The target was a YCII-related domain-containing protein from Planctomycetota, or possibly one domain of it: MPDAPTPEEGETIAEHFAYYERLLAEGTLILAGRTLEPPFIGLMLFRADSPQAAQAVVDADPAVARGVMRARVQPYRVALHGHFSP

The starting binder was an antibody Fv, numbered here sequentially along each chain: VH: QVHLVQSGAEVKEPGSSVTVSCKASGGIFYSNRISWVRQAPGQGLEWMGGILPFYNIRTSAQRFQGRVTFTADESTTTVYMDLSSLRSDDTAVYYCARIGLSFRKKKGKKESYYFDSWGQGTLVTVSS VL: EIVMTQSPATLSLSSGERATLSCRASRSISTRLAWYQQKPGQAPRLLIYDASTRATGFSARFAGSGSGTEFTLTISSLQSEDSAIYYCQQFTSFLSATFGQGTKVEIK

The site was mainly helical, running from target G10 to A25, with strand residues G33 and R34 and a few loop residues alongside. Heavy-chain R33, L52, F54 and Y55 surrounded target F17, while the heavy-chain CDR3 covered target A18, E21, R22 and A25. Light-chain F94 and L95 met target A14 and E11, respectively. All structures and outcomes came from computational prediction, and none was measured in a laboratory. Each mutant was compared with the parent sequence, the best design up to that point.

## Mutant 1

Heavy-chain R33L+F54I+Y113V gave a large predicted loss. No reliable complex emerged, but the mutations removed a salt bridge to target E21 and an aromatic ring lying against target F17, G33 and R34. Either could have mattered more than heavy-chain Y113, which only grazed target A18.

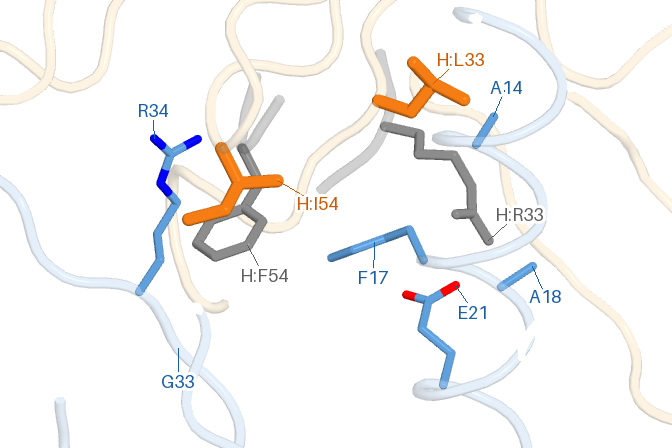
Heavy-chain F54I and R33L near target F17, E21 and R34, with old side chains gray, new ones orange and target residues blue. Only one of the repeated predictions is pictured each time, with dashes for its possible hydrogen bonds; a bond that most other predictions lack is treated as absent in the text.

## Mutant 2

Predicted binding was much weaker with heavy-chain Y55T+L101F+R104Q, whose placement was uncertain. Heavy-chain Y55 had contacted target M1, I13, H16, F17 and M69 and hydrogen-bonded to H16. Threonine was probably too short to span this largely hydrophobic patch.

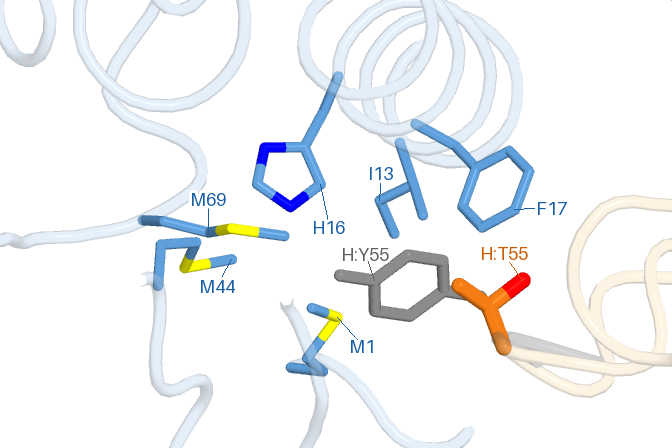
Heavy-chain Y55T near target I13, H16 and F17.

## Mutant 3

Heavy-chain Y30A+R33E+E111P was predicted to be strongly deleterious, and yielded no dependable structure. It removed the side chains forming salt bridges with target E21 and R22, and the new glutamate may have repelled E21.

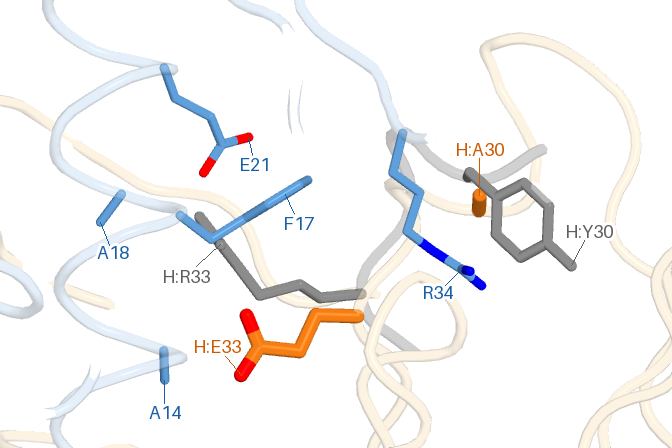
Heavy-chain R33E and Y30A near target F17 and E21.

## Mutant 4

A large predicted loss followed heavy-chain R33N+F54Y+Y55R+I57T. The binding mode was unresolved. Plausible costs were the missing charge opposite target E21 and the more polar side chains facing target I13.

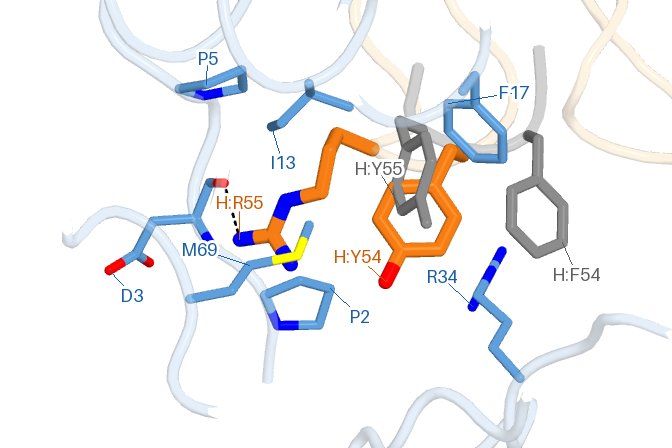
Heavy-chain Y55R and F54Y near target I13, F17 and R34.

## Mutant 5

Heavy-chain Y30I+S31L+R104W made predicted binding far weaker, with no trustworthy model of the complex. The original residues had only brushed target F17, E21 or R22, so lost contacts did not explain the result.

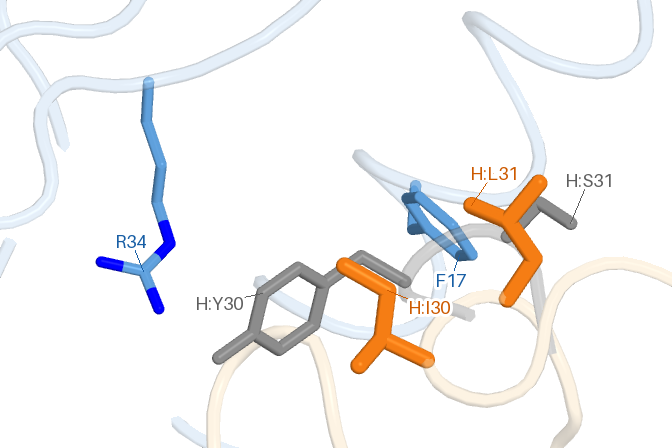
Heavy-chain S31L and Y30I near target F17 and R34.

## Mutant 6

Heavy-chain F54Y+F103L+R104E+E111A was predicted to be neutral, and was not retained. The antibody shifted: heavy-chain position 103 moved from target E21, R22 and A25 to E15, A18 and Y19, and heavy-chain A111 touched target E15 where the glutamate had paired with R22. Heavy-chain Y54 preserved the packing against target F17 and the backbone hydrogen bond to R34, suggesting that another aromatic ring could serve there.

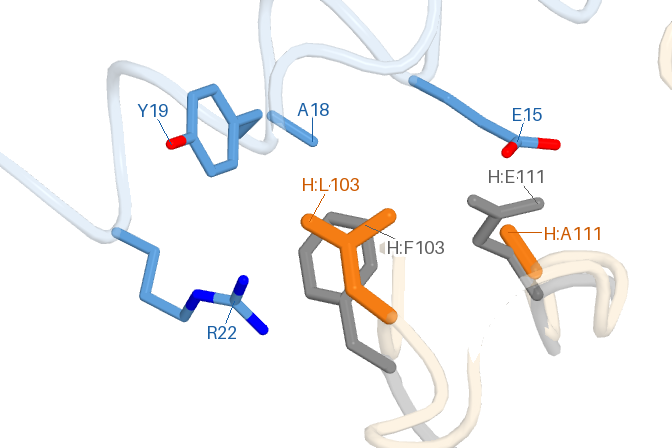
Heavy-chain F103L and E111A near target E15, A18, Y19 and R22, with the old binder superimposed on the new pose.

## Mutant 7

Heavy-chain Y30M+L101F+R104G with light-chain L95F left predicted binding about the same, and the parent sequence stayed. Heavy-chain position 101 exchanged target A18 for E21, and light-chain F95 reached target G10 as well as E11. This tolerance suggested that heavy-chain L101F had not caused the loss in mutant 2 on its own.

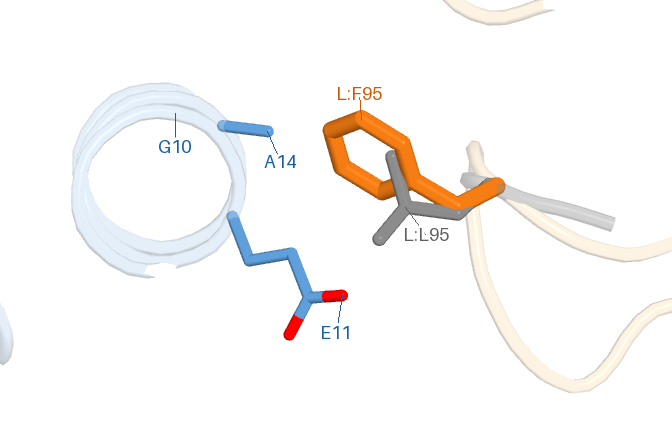
Light-chain L95F near target G10, E11 and A14.

## Mutant 8

For heavy-chain L52Y+R104S+E111H, the predicted loss was large and the docking uncertain. Heavy-chain L52 had rested against target A14 and F17, a nonpolar surface that may have suited a tyrosine hydroxyl poorly. The acidic partner of target R22 was also removed.

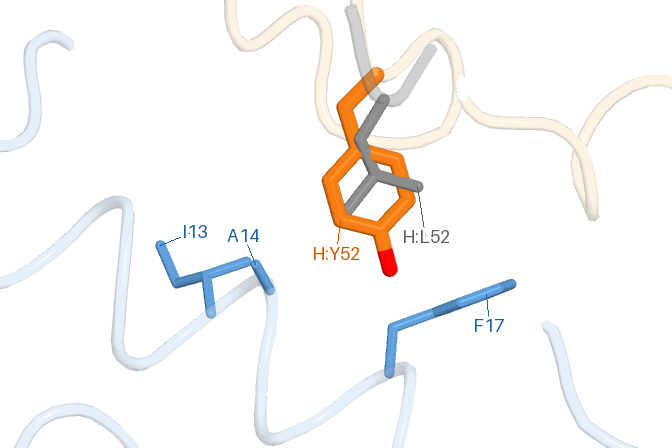
Heavy-chain L52Y near target I13, A14 and F17.

## Mutant 9

Heavy-chain S31F+R33M+F54D was predicted to be highly deleterious. No convincing arrangement was found. Methionine could not form the salt bridge with target E21, and aspartate, despite the nearby target R34, was probably a poor substitute for a ring against F17.

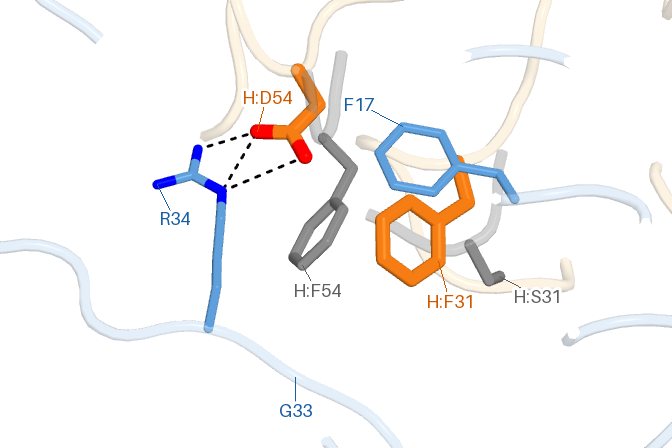
Heavy-chain F54D and S31F near target F17, G33 and R34.

## Mutant 10

Combining heavy-chain Y30K+R33W with light-chain L95K greatly weakened predicted binding and left the complex ill defined. Target E21 again lost its partner, and any attraction between the light-chain lysine and target E11 apparently did not compensate.

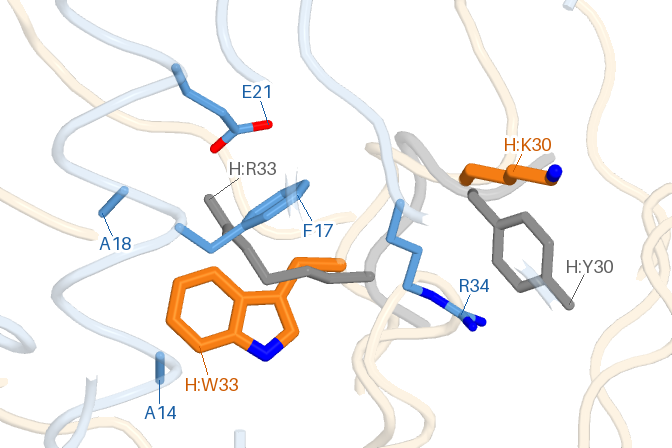
Heavy-chain R33W and Y30K near target F17 and E21.

## Mutant 11

Heavy-chain Y55F+K109Y produced a predicted loss. Phenylalanine kept the tyrosine's packing but lost its hydrogen bond to target H16, pointing to a role for the hydroxyl. However, heavy-chain position 109 also lost its marginal contact with target R22, so the cause was not isolated.

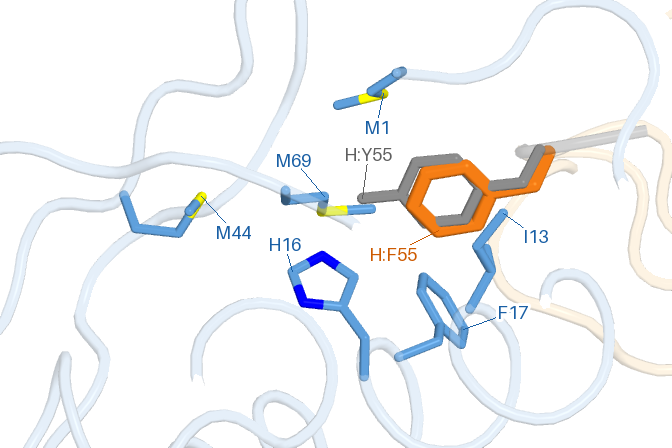
Heavy-chain Y55F near target I13, H16 and F17.

## Mutant 12

Predicted binding was weaker for heavy-chain I28T+Y30R+Y55W with light-chain L95T. Heavy-chain R30 hydrogen-bonded to the backbone of target P86, but heavy-chain T28 no longer packed against that proline. The tryptophan lost target M1 and the hydrogen bond to H16, and heavy-chain L52 and F54 came away from target F17, perhaps displaced by its bulk.

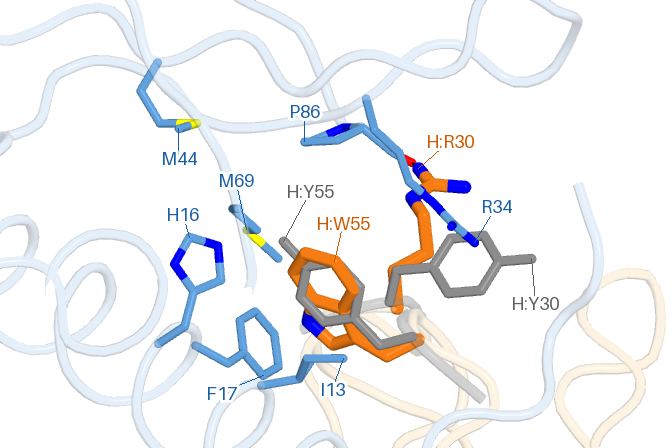
Heavy-chain Y55W and Y30R near target H16, F17 and P86.

## Mutant 13

Heavy-chain L52F+F54W+E111Q gave a predicted gain and became the parent sequence. Both new rings lay against target F17, and the tryptophan retained contact with target G33 and the backbone hydrogen bond to R34. The glutamine packed against target A18, giving up the salt bridge with R22, while heavy-chain Y55 lost its packing against target H16. Greater aromatic surface around target F17 may have outweighed these losses.

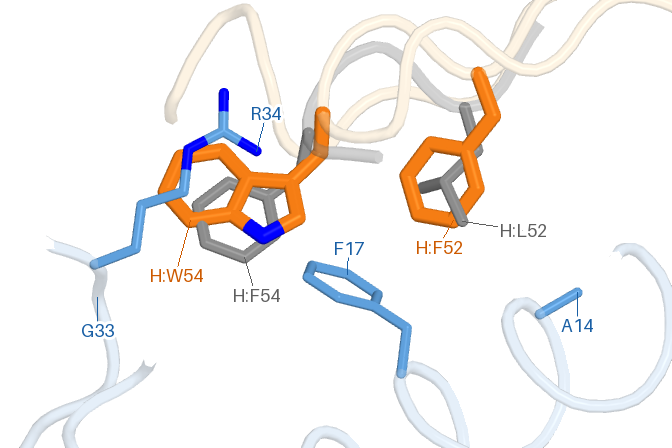
Heavy-chain F54W and L52F near target A14, F17, G33 and R34.

## Mutant 14

Heavy-chain S31I+I57L+R104G+D116I was predicted to be beneficial and was carried forward. Heavy-chain I31 offered target F17 a more hydrophobic neighbor, and heavy-chain position 57 moved from target I13 to G10. Heavy-chain G104 and K109 both gained backbone hydrogen bonds to target R22, possibly because glycine let the loop adjust, although the same mutation had brought no such bond in mutant 7. Heavy-chain I116 made no lasting contact.

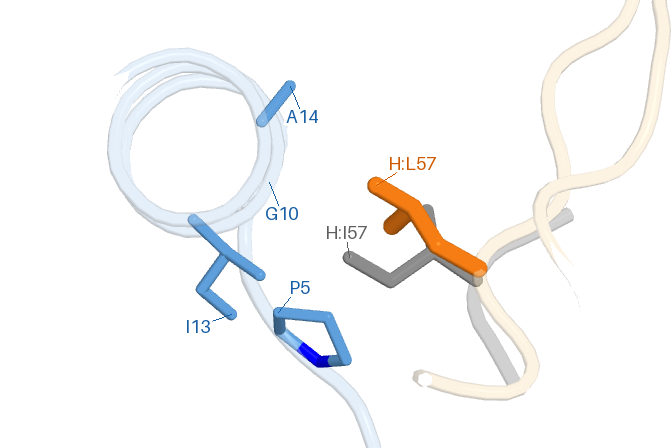
Heavy-chain I57L near target G10, I13 and A14.

## Mutant 15

Predicted binding was stronger with heavy-chain P53V and light-chain I29K, and both entered the parent sequence. Neither position steadily touched the target before or after, so any effect was presumably indirect. Heavy-chain L57 gained target I13 and light-chain F94 gained target E11, while heavy-chain L101 and light-chain L95 lost contacts. These exchanges did not clearly explain the result.

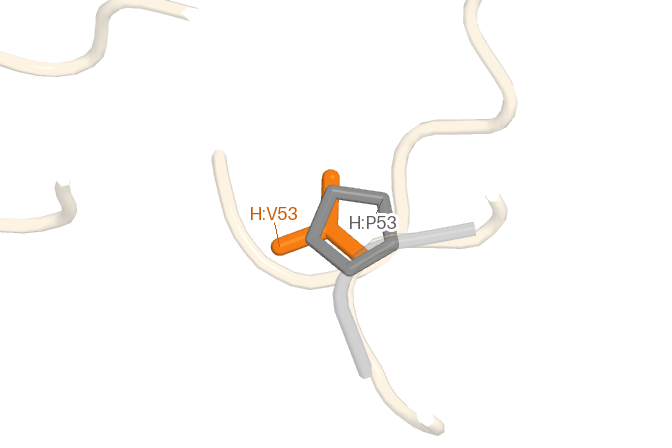
Heavy-chain P53V, with no target residue close enough to be drawn.

## Mutant 16

Heavy-chain R33K+Y55N+L57P brought a large predicted loss. Lysine maintained the salt bridge with target E21. Asparagine hydrogen-bonded to target R34 but gave up M1 and F17, and proline left target I13 and only skimmed P5 and G10. Heavy-chain F103 also lost a backbone hydrogen bond to target R22. Reduced hydrophobic packing seemed the likeliest cause.

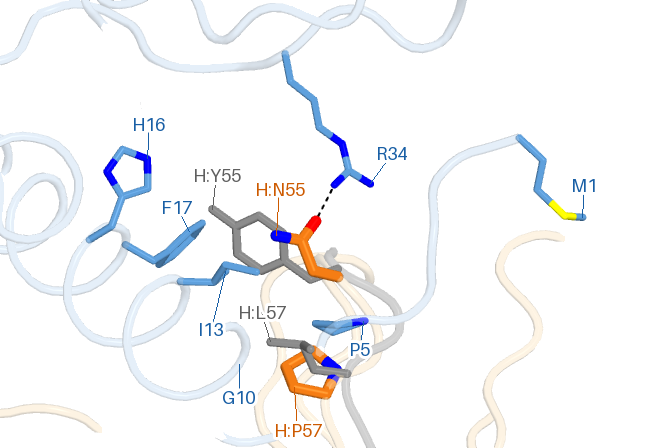
Heavy-chain Y55N and L57P near target M1, G10, I13, F17 and R34.

## Mutant 17

Heavy-chain I31Y+Y55L+F103Y+K109W left predicted binding far weaker, and the antibody could not be placed reliably. The first two mutations altered side chains against target F17, and the others changed residues engaging target R22. Disruption of either region could have been responsible.

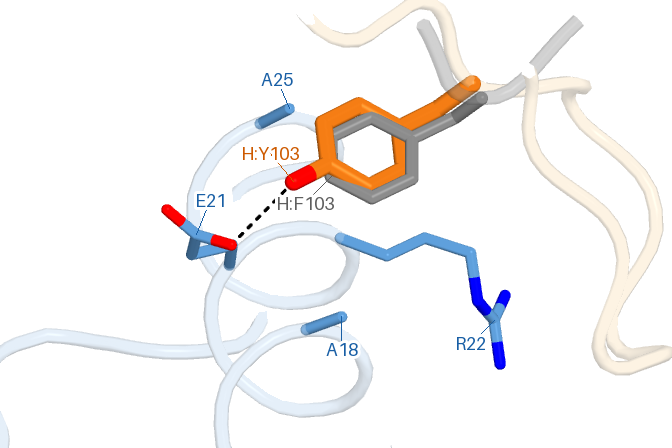
Heavy-chain F103Y near target E21, R22 and A25.

## The final design and the target's preferences

Mutant 15 was the best design, with a confidently modelled interface and far stronger predicted binding than the start. It carried heavy-chain S31I+L52F+P53V+F54W+I57L+R104G+E111Q+D116I and light-chain I29K: VH: QVHLVQSGAEVKEPGSSVTVSCKASGGIFYINRISWVRQAPGQGLEWMGGIFVWYNLRTSAQRFQGRVTFTADESTTTVYMDLSSLRSDDTAVYYCARIGLSFGKKKGKKQSYYFISWGQGTLVTVSS VL: EIVMTQSPATLSLSSGERATLSCRASRSKSTRLAWYQQKPGQAPRLLIYDASTRATGFSARFAGSGSGTEFTLTISSLQSEDSAIYYCQQFTSFLSATFGQGTKVEIK

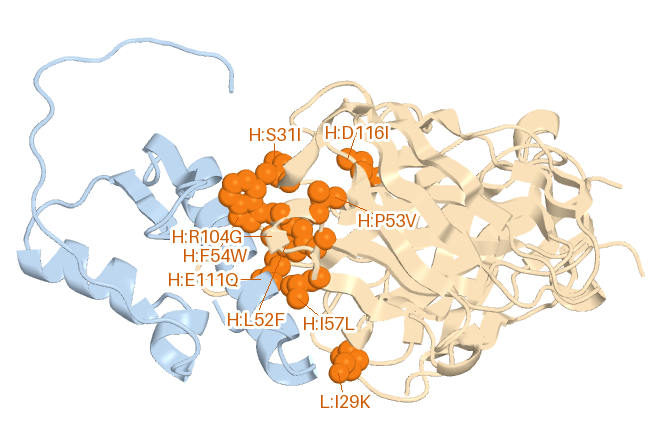
The final complex, with the target pale blue, the binder pale orange and side chains differing from the start as orange spheres.

Because mutations were always combined, individual preferences remained inferences. The predictions favored a hydrophobic enclosure around target F17, formed by heavy-chain I31, F52, W54 and Y55, with W54 also making a backbone hydrogen bond to target R34 and L57 covering target G10 and I13. Further along the helix, they favored heavy-chain R33 opposite target E21, F103 against target E21, R22 and A25, and backbone hydrogen bonds from the heavy-chain CDR3 to target R22, which did not require an acidic partner. A salt bridge from heavy-chain K110 to target E15, and light-chain F94 against target E11 and A14, added to the final interface.

The predictions argued against nonaromatic residues at heavy-chain position 54 and against replacing heavy-chain Y55 or R33. Every mutant with such a change showed a predicted loss.